Mutating a nanobody against a putative bacterial pre-16S rRNA nuclease

The target, a putative pre-16S rRNA nuclease: MRILGLDLGSKTIGVAVSDPLGFTAQGLTTVRRTNKEKDIAEIKKFCDEYDAKVIVIGLPKNMNGTIGPSGEIAMAFGKVIEEELNVEVKFWDERLTTVAAHKAMLEADLSRNKRKKIVDKVASTYILQGYLDMISRK

The starting binder, a 116-residue nanobody: QVQLVESGGGLVQPGGRLRLSCAASGFTFSDFNMQWYRQSPGTERELVAAINRRNGTADYGDSVKGRFTISRDNAKTTVYLEMNSLKPEDTATYYCSAGGFGLQYWGRGTQVTVSS

In silico complex, binder last:
Amino acid sequence: MRILGLDLGSKTIGVAVSDPLGFTAQGLTTVRRTNKEKDIAEIKKFCDEYDAKVIVIGLPKNMNGTIGPSGEIAMAFGKVIEEELNVEVKFWDERLTTVAAHKAMLEADLSRNKRKKIVDKVASTYILQGYLDMISRK
Amino acid sequence: QVQLVESGGGLVQPGGRLRLSCAASGFTFSDFNMQWYRQSPGTERELVAAINRRNGTADYGDSVKGRFTISRDNAKTTVYLEMNSLKPEDTATYYCSAGGFGLQYWGRGTQVTVSS
């Protein structure tokens, strides 16, 4: 049983999956968004492939911790996913991952194109990794 | 540059034991989860053991649980796989892997052959 992680952007969805033992988030792909029905169909393919029953979605919050329009959009998308795919959706506070993603990008010292691909995948992996770390025992 | 170098593979009889080592360099070792994968020709790569970067908690694939032990030494930047009660079906190339910061690094692998 695997867990998916999603980074919902305006034009893309970053997708990550847990390793088979649930320790490490591994980047899968970046899905180009088109419309709600097609976006959900793409996510269903990954749920079916990995037998995923849990999806973790990044929840953007304002600097003061309140939910803004982007967070409301993420929560609405998550409800549709739960209903149509019969999976449990968990939300993860994105404020906890933004600094780590920037540091990883700077430390990688990669080409501009490879750096962009890493950033797209890294966001989804940091969202999922935060959840995996939280549910693991100390 | 990132390097993961496995060693300790070889030929062993069923019931035997081997200890694999993976020396890591080129990244902050303590920030990465460490894993051992294995692969036989014609099969997909199988995760056999993983060890958490934070607290050293380990887990194993069902086929090796109770027989294999993963450990890590952050001071030596090395991860180990202690393999006991080896079976012919354990024959594979064993790969060390490091995961963190959205990155996954792989070693070149070391061959383990268990032959009666």

The site combines a target loop (D19 to T24), the strand after it and a helix carrying T125, Y126, Q129 and D133, with the chain's end nearby. The binder's L47, A50, N52 and D59 rest against the loop, while N33 and Q35 hydrogen-bond to it. Binder Y37 hydrogen-bonds to target Q26, R53 and R54 form salt bridges with target D133, and F101 touches target A104.

Numbering runs sequentially along each chain and follows no antibody scheme. All structures and outcomes here come from computer prediction, with nothing measured in a lab. Each design is compared with the baseline, the best design so far, which is initially the starting binder.

What would you expect N33Q, in CDR1, to do to binding?

Result: Probably weaken it greatly. Binder N33 hydrogen-bonds to target T24 and to the backbone of F23. With glutamine, the binder cannot be placed reliably on the target. The amide is kept but sits one carbon farther out, which suggests that these bonds depend on reach.

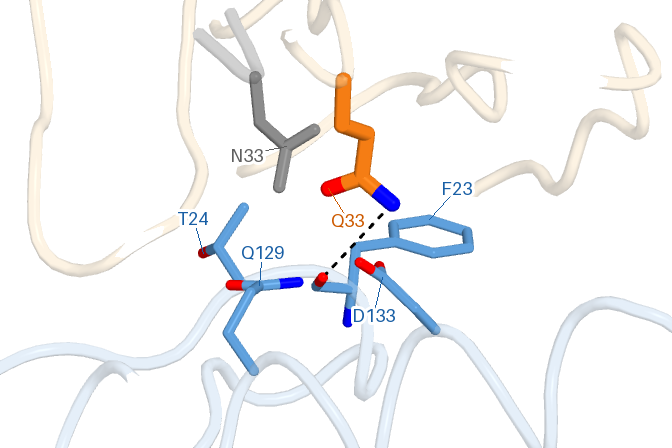
N33Q near target F23, T24, Q129 and D133, with the old side chain gray, the new one orange and target residues blue, as in all close-ups. In every panel, a dashed line is a polar contact in that particular model; some don't hold up in repeat predictions, and the text doesn't count them.

In which direction does D59T, in CDR2, push binding?

Result: Sharply downward, by prediction. Binder D59 lies against target L21 and F23, and threonine leaves the docking uncertain. Removing a charge beside hydrophobic residues might seem helpful, but threonine branches close to the backbone and may fit poorly here.

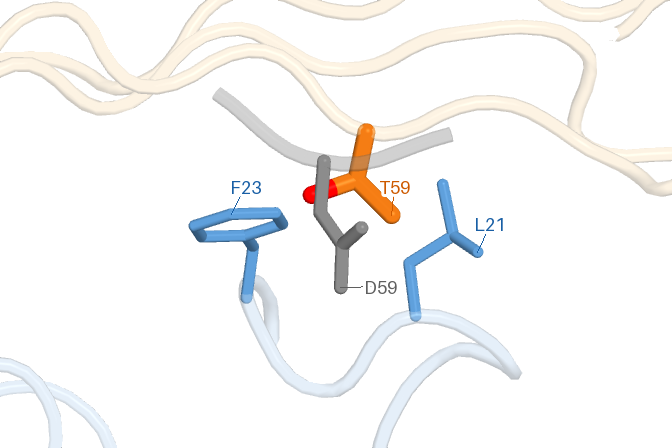
D59T beside target L21 and F23.

Does N33A+I51F reduce how well the binder holds the target?

Result: Yes, the predicted hold is greatly reduced. Alanine cannot make the side-chain hydrogen bonds of N33, and phenylalanine adds bulk at CDR2 position 51, where isoleucine only grazes target F23. No dependable complex emerges, and either mutation could be responsible.

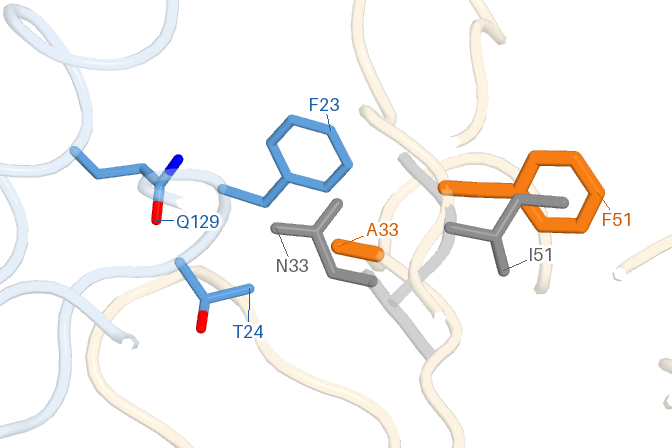
N33A+I51F with target F23, T24 and Q129.

Does D59L leave affinity intact?

Result: No, predicted affinity drops steeply. Leucine looks like a natural partner for target L21 and F23, yet the aspartate's contacts give way to an unreliable pose. Hydrophobic character is apparently not enough, and space may matter more.

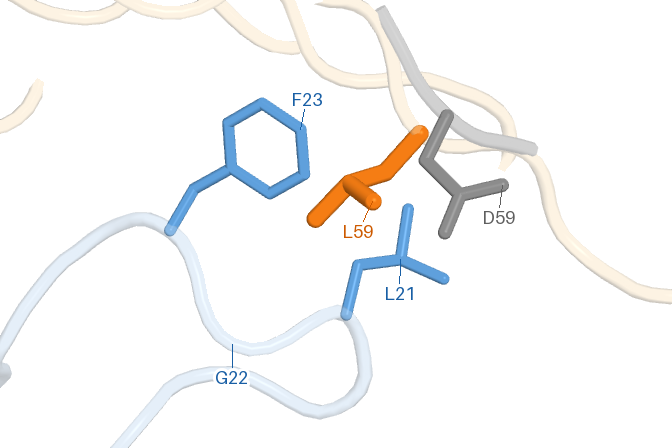
D59L, laid onto the earlier design's pose, with target L21, G22 and F23.

What is the binding verdict on N33G?

Result: Strongly unfavorable in the prediction. Glycine removes the amide that bonds to target F23 and T24, and the binder finds no clear placement. Since both lengthening and deleting this side chain cost so much, asparagine probably supplies a specific hydrogen-bond geometry.

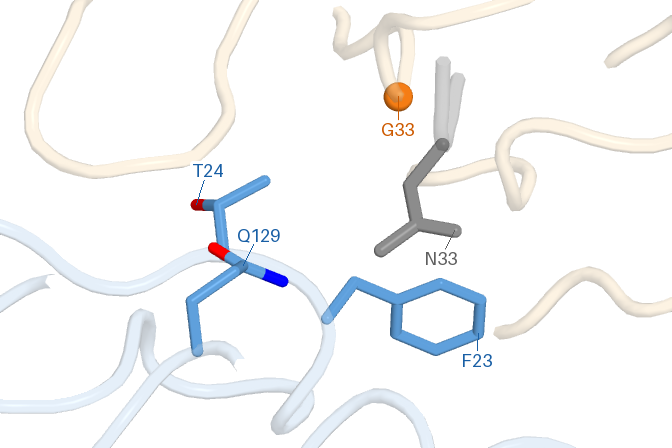
N33G with target F23, T24 and Q129.

Does G99A, in CDR3, retain, exceed or fall short of the baseline's binding?

Result: It is predicted to fall far short. Binder G99 only brushes target T24, yet an added methyl group leaves the complex ill defined. So light a contact does not explain the loss. There may be no room, or CDR3 may need a backbone shape that glycine allows.

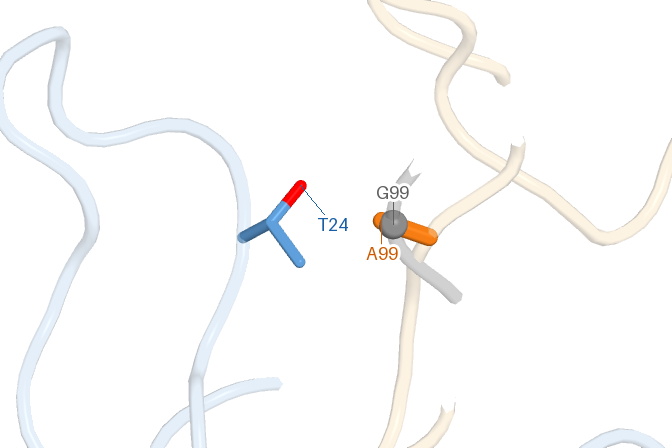
G99A beside target T24.

What would you expect from A58K, in CDR2?

Result: Probably weaker binding, though the loss is smaller than those above. Binder A58 has only marginal contact with target F23, and with the long, charged lysine the pose becomes doubtful. The contacts do not reveal why.

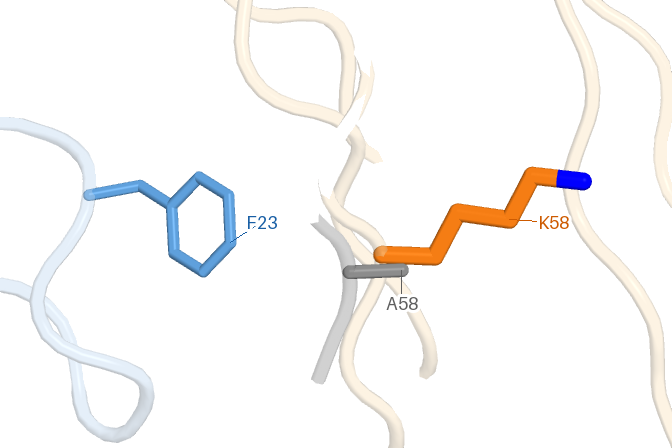
A58K near target F23.

Which way does N55Q+D59T move binding?

Result: Far downward, as computed. Binder N55, in CDR2, has no consistent contact with the target, whereas D59 meets L21 and F23. The variant has no trustworthy placement. D59T alone already causes a large loss, so we learn only that N55Q does not rescue it.

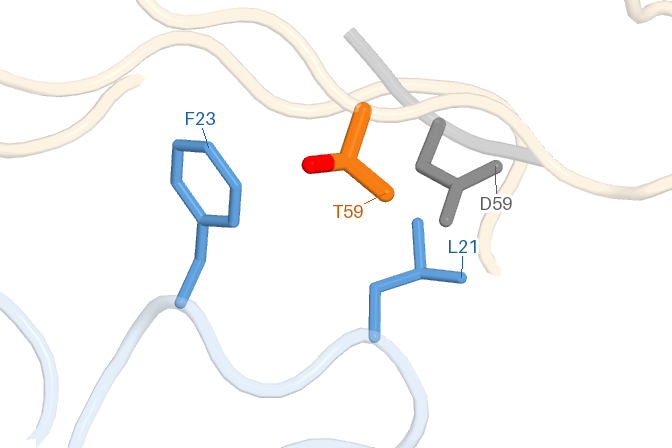
The D59T mutation of this pair, with target L21 and F23.

Does N33R+D59F loosen the binder's hold?

Result: Yes, the modelled hold is much looser. Arginine replaces the short amide bonded to target F23 and T24, while phenylalanine puts a large ring where aspartate meets L21 and F23. The docking is unresolved. Both positions are sensitive on their own, so the loss cannot be assigned to either.

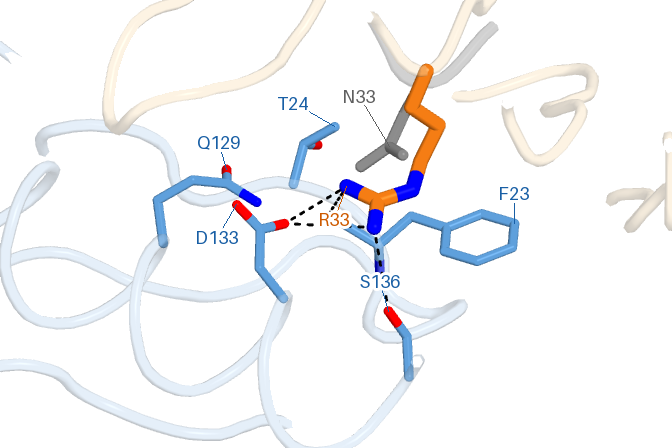
The N33R mutation of this pair, with target F23, T24, Q129, D133 and S136.

Is affinity preserved with T57L, in CDR2?

Result: Yes, predicted affinity is about the same. Binder T57 skims target F23, while leucine instead leans against K138, the target's last residue. That contact brings no clear benefit, perhaps because a chain end is mobile. The mutation is not kept.

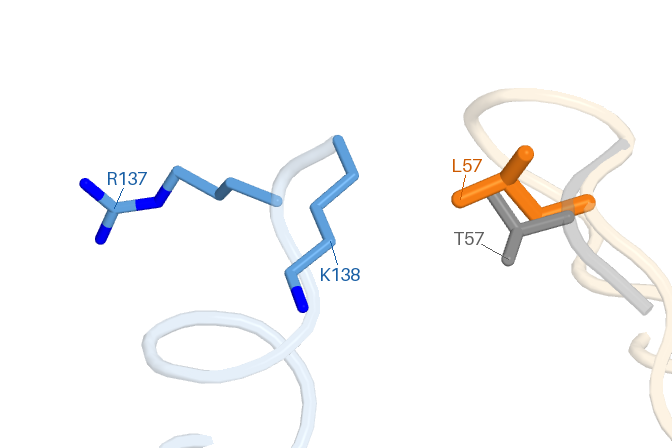
T57L with target R137 and K138.

What is the verdict on N33L+G102F?

Result: Unfavorable, with much weaker predicted binding. Leucine is close to asparagine in size but cannot form its hydrogen bonds to target F23 and T24. In CDR3, G102 lies lightly against target V122, T125 and Y126, where a ring could be crowded. The model cannot settle on a pose, and the two effects cannot be separated.

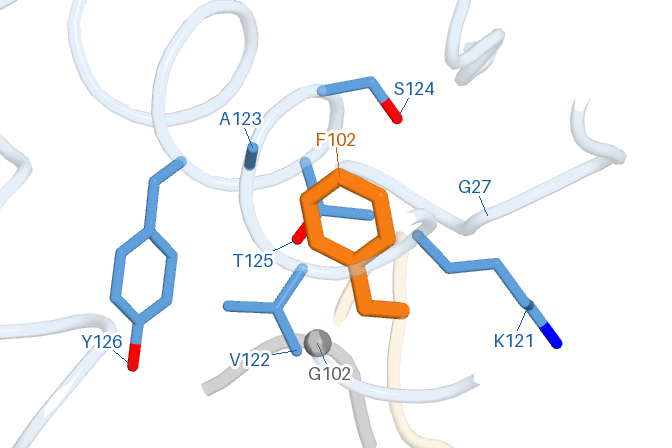
The G102F mutation, laid onto the earlier design's pose, with target G27 and K121 through Y126.

Does T57S match, exceed or fall short of the baseline?

Result: It roughly matches it in predicted binding. Serine keeps the hydroxyl, loses a methyl group and grazes target F23 just as threonine does. Together with T57L, this suggests a tolerant position at the rim of the interface. The starting binder remains the baseline.

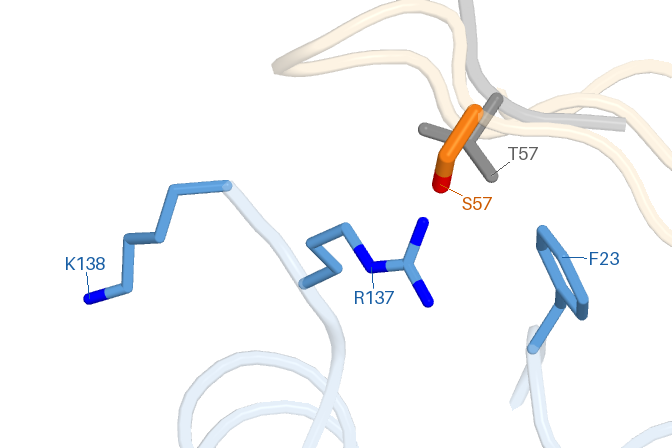
T57S with target F23, R137 and K138.

What would you expect D59G to do?

Result: Probably strengthen binding. Where aspartate presses against target L21 and F23, glycine makes only faint contact. Removing the side chain may relieve crowding and spare the cost of burying a charge beside hydrophobic residues. That reading fits the losses with threonine and leucine, although the contacts do not explain why aspartate is tolerated better than they are. D59G becomes the baseline.

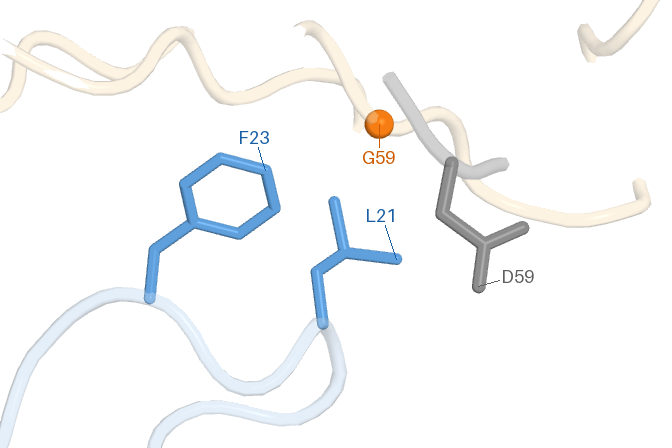
D59G beside target L21 and F23.

In which direction does F101T, in CDR3, push binding?

Result: Nowhere much; predicted binding stays put. In the current baseline, binder F101 rests against target A100, A104 and Y126. Threonine gives up that packing and shows a backbone hydrogen bond to Y126. The ring therefore seems dispensable, or its loss is offset by the new bond. F101T is not carried forward.

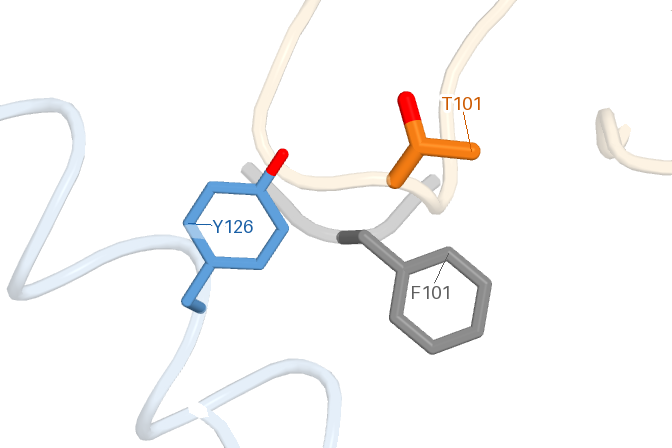
F101T with target Y126, the old binder laid onto the new pose.

Does G99H reduce the binder's hold?

Result: Yes, the predicted hold is greatly reduced. Histidine puts a polar ring where glycine just reaches target T24, and no convincing pose remains. Since small alanine also causes a large loss, the likely requirement is glycine itself, for its size or its backbone freedom.

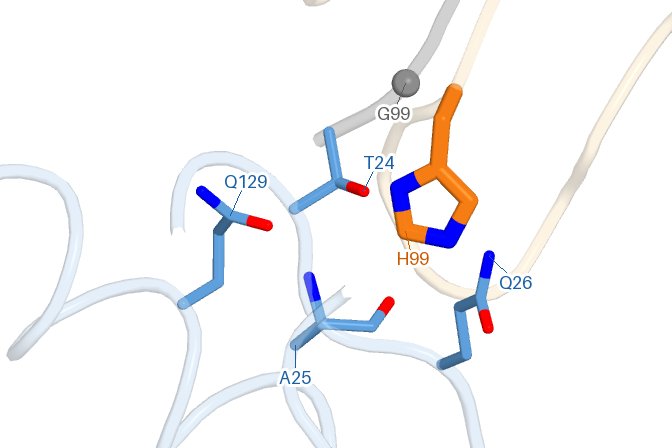
G99H with target T24, A25, Q26 and Q129.

Does G100I, in CDR3, leave affinity unchanged?

Result: No, predicted affinity increases. Binder G100 hardly touches target T24, whereas isoleucine settles against Q129 on the helix. Its neighbors gain hydrogen bonds too: the backbone of binder F101 bonds to target T125, and binder G102 pairs backbone to backbone with target A25. The branched side chain may fill a gap and steady CDR3 in a shape suited to those bonds. The baseline is now D59G+G100I.

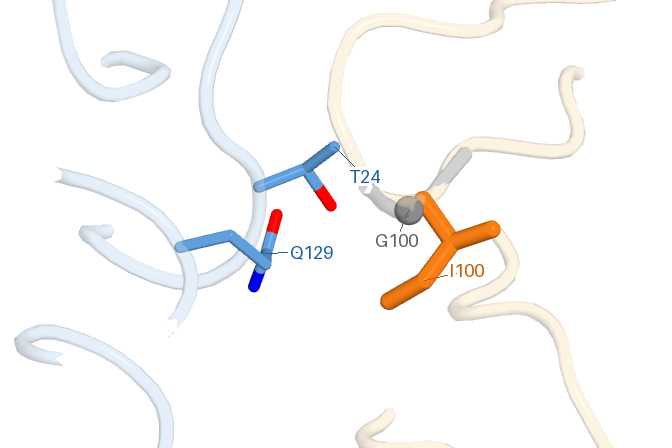
G100I with target T24 and Q129.

What is the binding verdict on G59V?

Result: Strongly unfavorable, as modelled. Glycine sits lightly against target L21 and F23, and valine leaves the binder's position in doubt. Valine is uncharged and shaped much like threonine, which supports the inference that branched bulk fits badly here whatever its polarity. G59 stays.

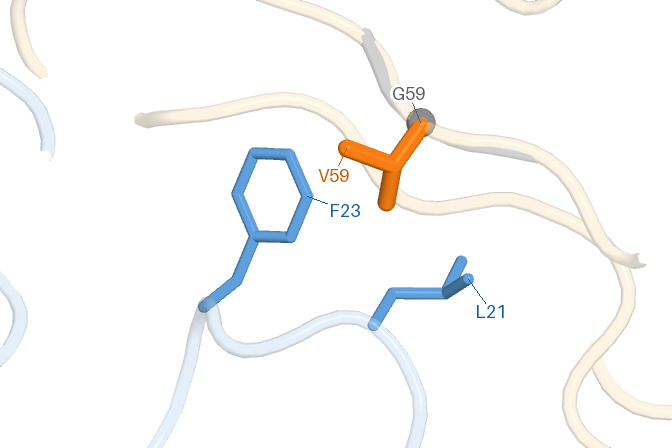
G59V, laid onto the earlier design's pose, with target L21 and F23.

Does T57Y+F101R retain, exceed or fall short of the baseline's binding?

Result: It is predicted to exceed it. Where binder T57 only skims target F23, tyrosine lies against both F23 and K138, a span that neither leucine nor serine achieves. R101 keeps phenylalanine's packing against target Y126 and Q129 and its backbone hydrogen bond to T125, and adds a backbone bond to Q129. Arginine's long stem can plausibly stand in for the ring. Neither mutation is tested alone, so the gain belongs to the pair, and both are kept.

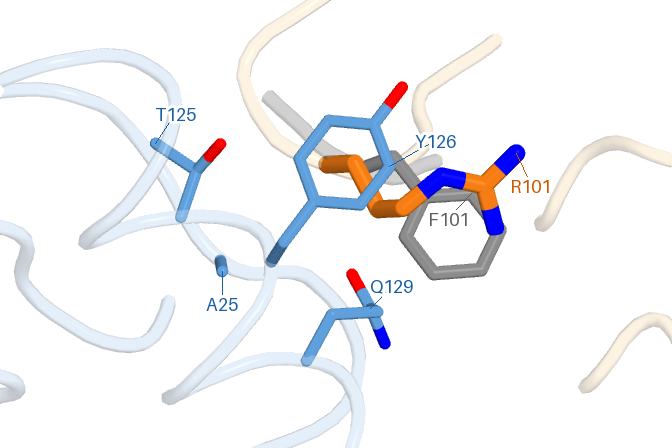
The F101R mutation of this pair, with target A25, T125, Y126 and Q129.

The best design overall is T57Y+D59G+G100I+F101R. It is predicted to bind far better than the starting binder, although its modelled interface is only moderately certain.

Its sequence: QVQLVESGGGLVQPGGRLRLSCAASGFTFSDFNMQWYRQSPGTERELVAAINRRNGYAGYGDSVKGRFTISRDNAKTTVYLEMNSLKPEDTATYYCSAGIRGLQYWGRGTQVTVSS

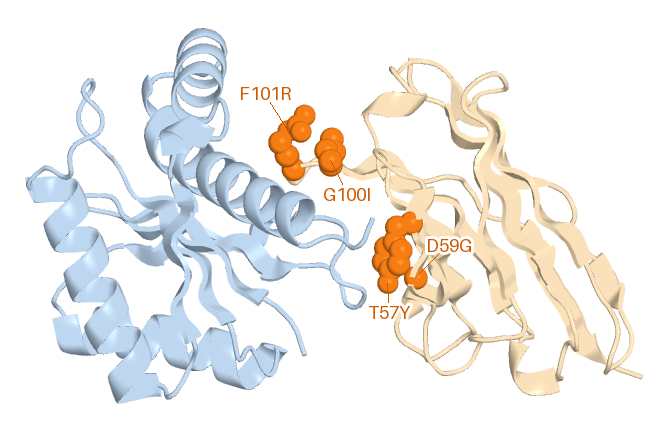
The whole final complex, with the target pale blue, the binder pale orange and side chains that differ from the start as orange spheres.

The predictions favor a binder that fits closely around the target's D19 to T24 loop. Binder N33 supplies a short amide for hydrogen bonds to target F23 and T24, joined by Q35 at T24. Binder L47 covers target D19, P20 and L21, while A50 and N52 meet F23. On the helix, target D133 takes a salt bridge from binder R53 and packing from R54. Of these binder positions only 33 is varied, so the case for the others rests on modelled contacts.

The predictions also favor glycine at binder positions 59 and 99, and isoleucine at 100 against target Q129, with the CDR3 backbone bonding to target A25, T125 and Q129. Positions 57 and 101 are more permissive and do best as a pair, with tyrosine spanning target F23 and K138 and arginine lying along Y126 and Q129. They argue against replacing N33 or G99, putting lysine at 58, or adding branched or bulky side chains at 59, however inviting the hydrophobic surface beside it looks. Phenylalanine at 51 or 102 appears only alongside an N33 mutation, so its own effect remains unknown.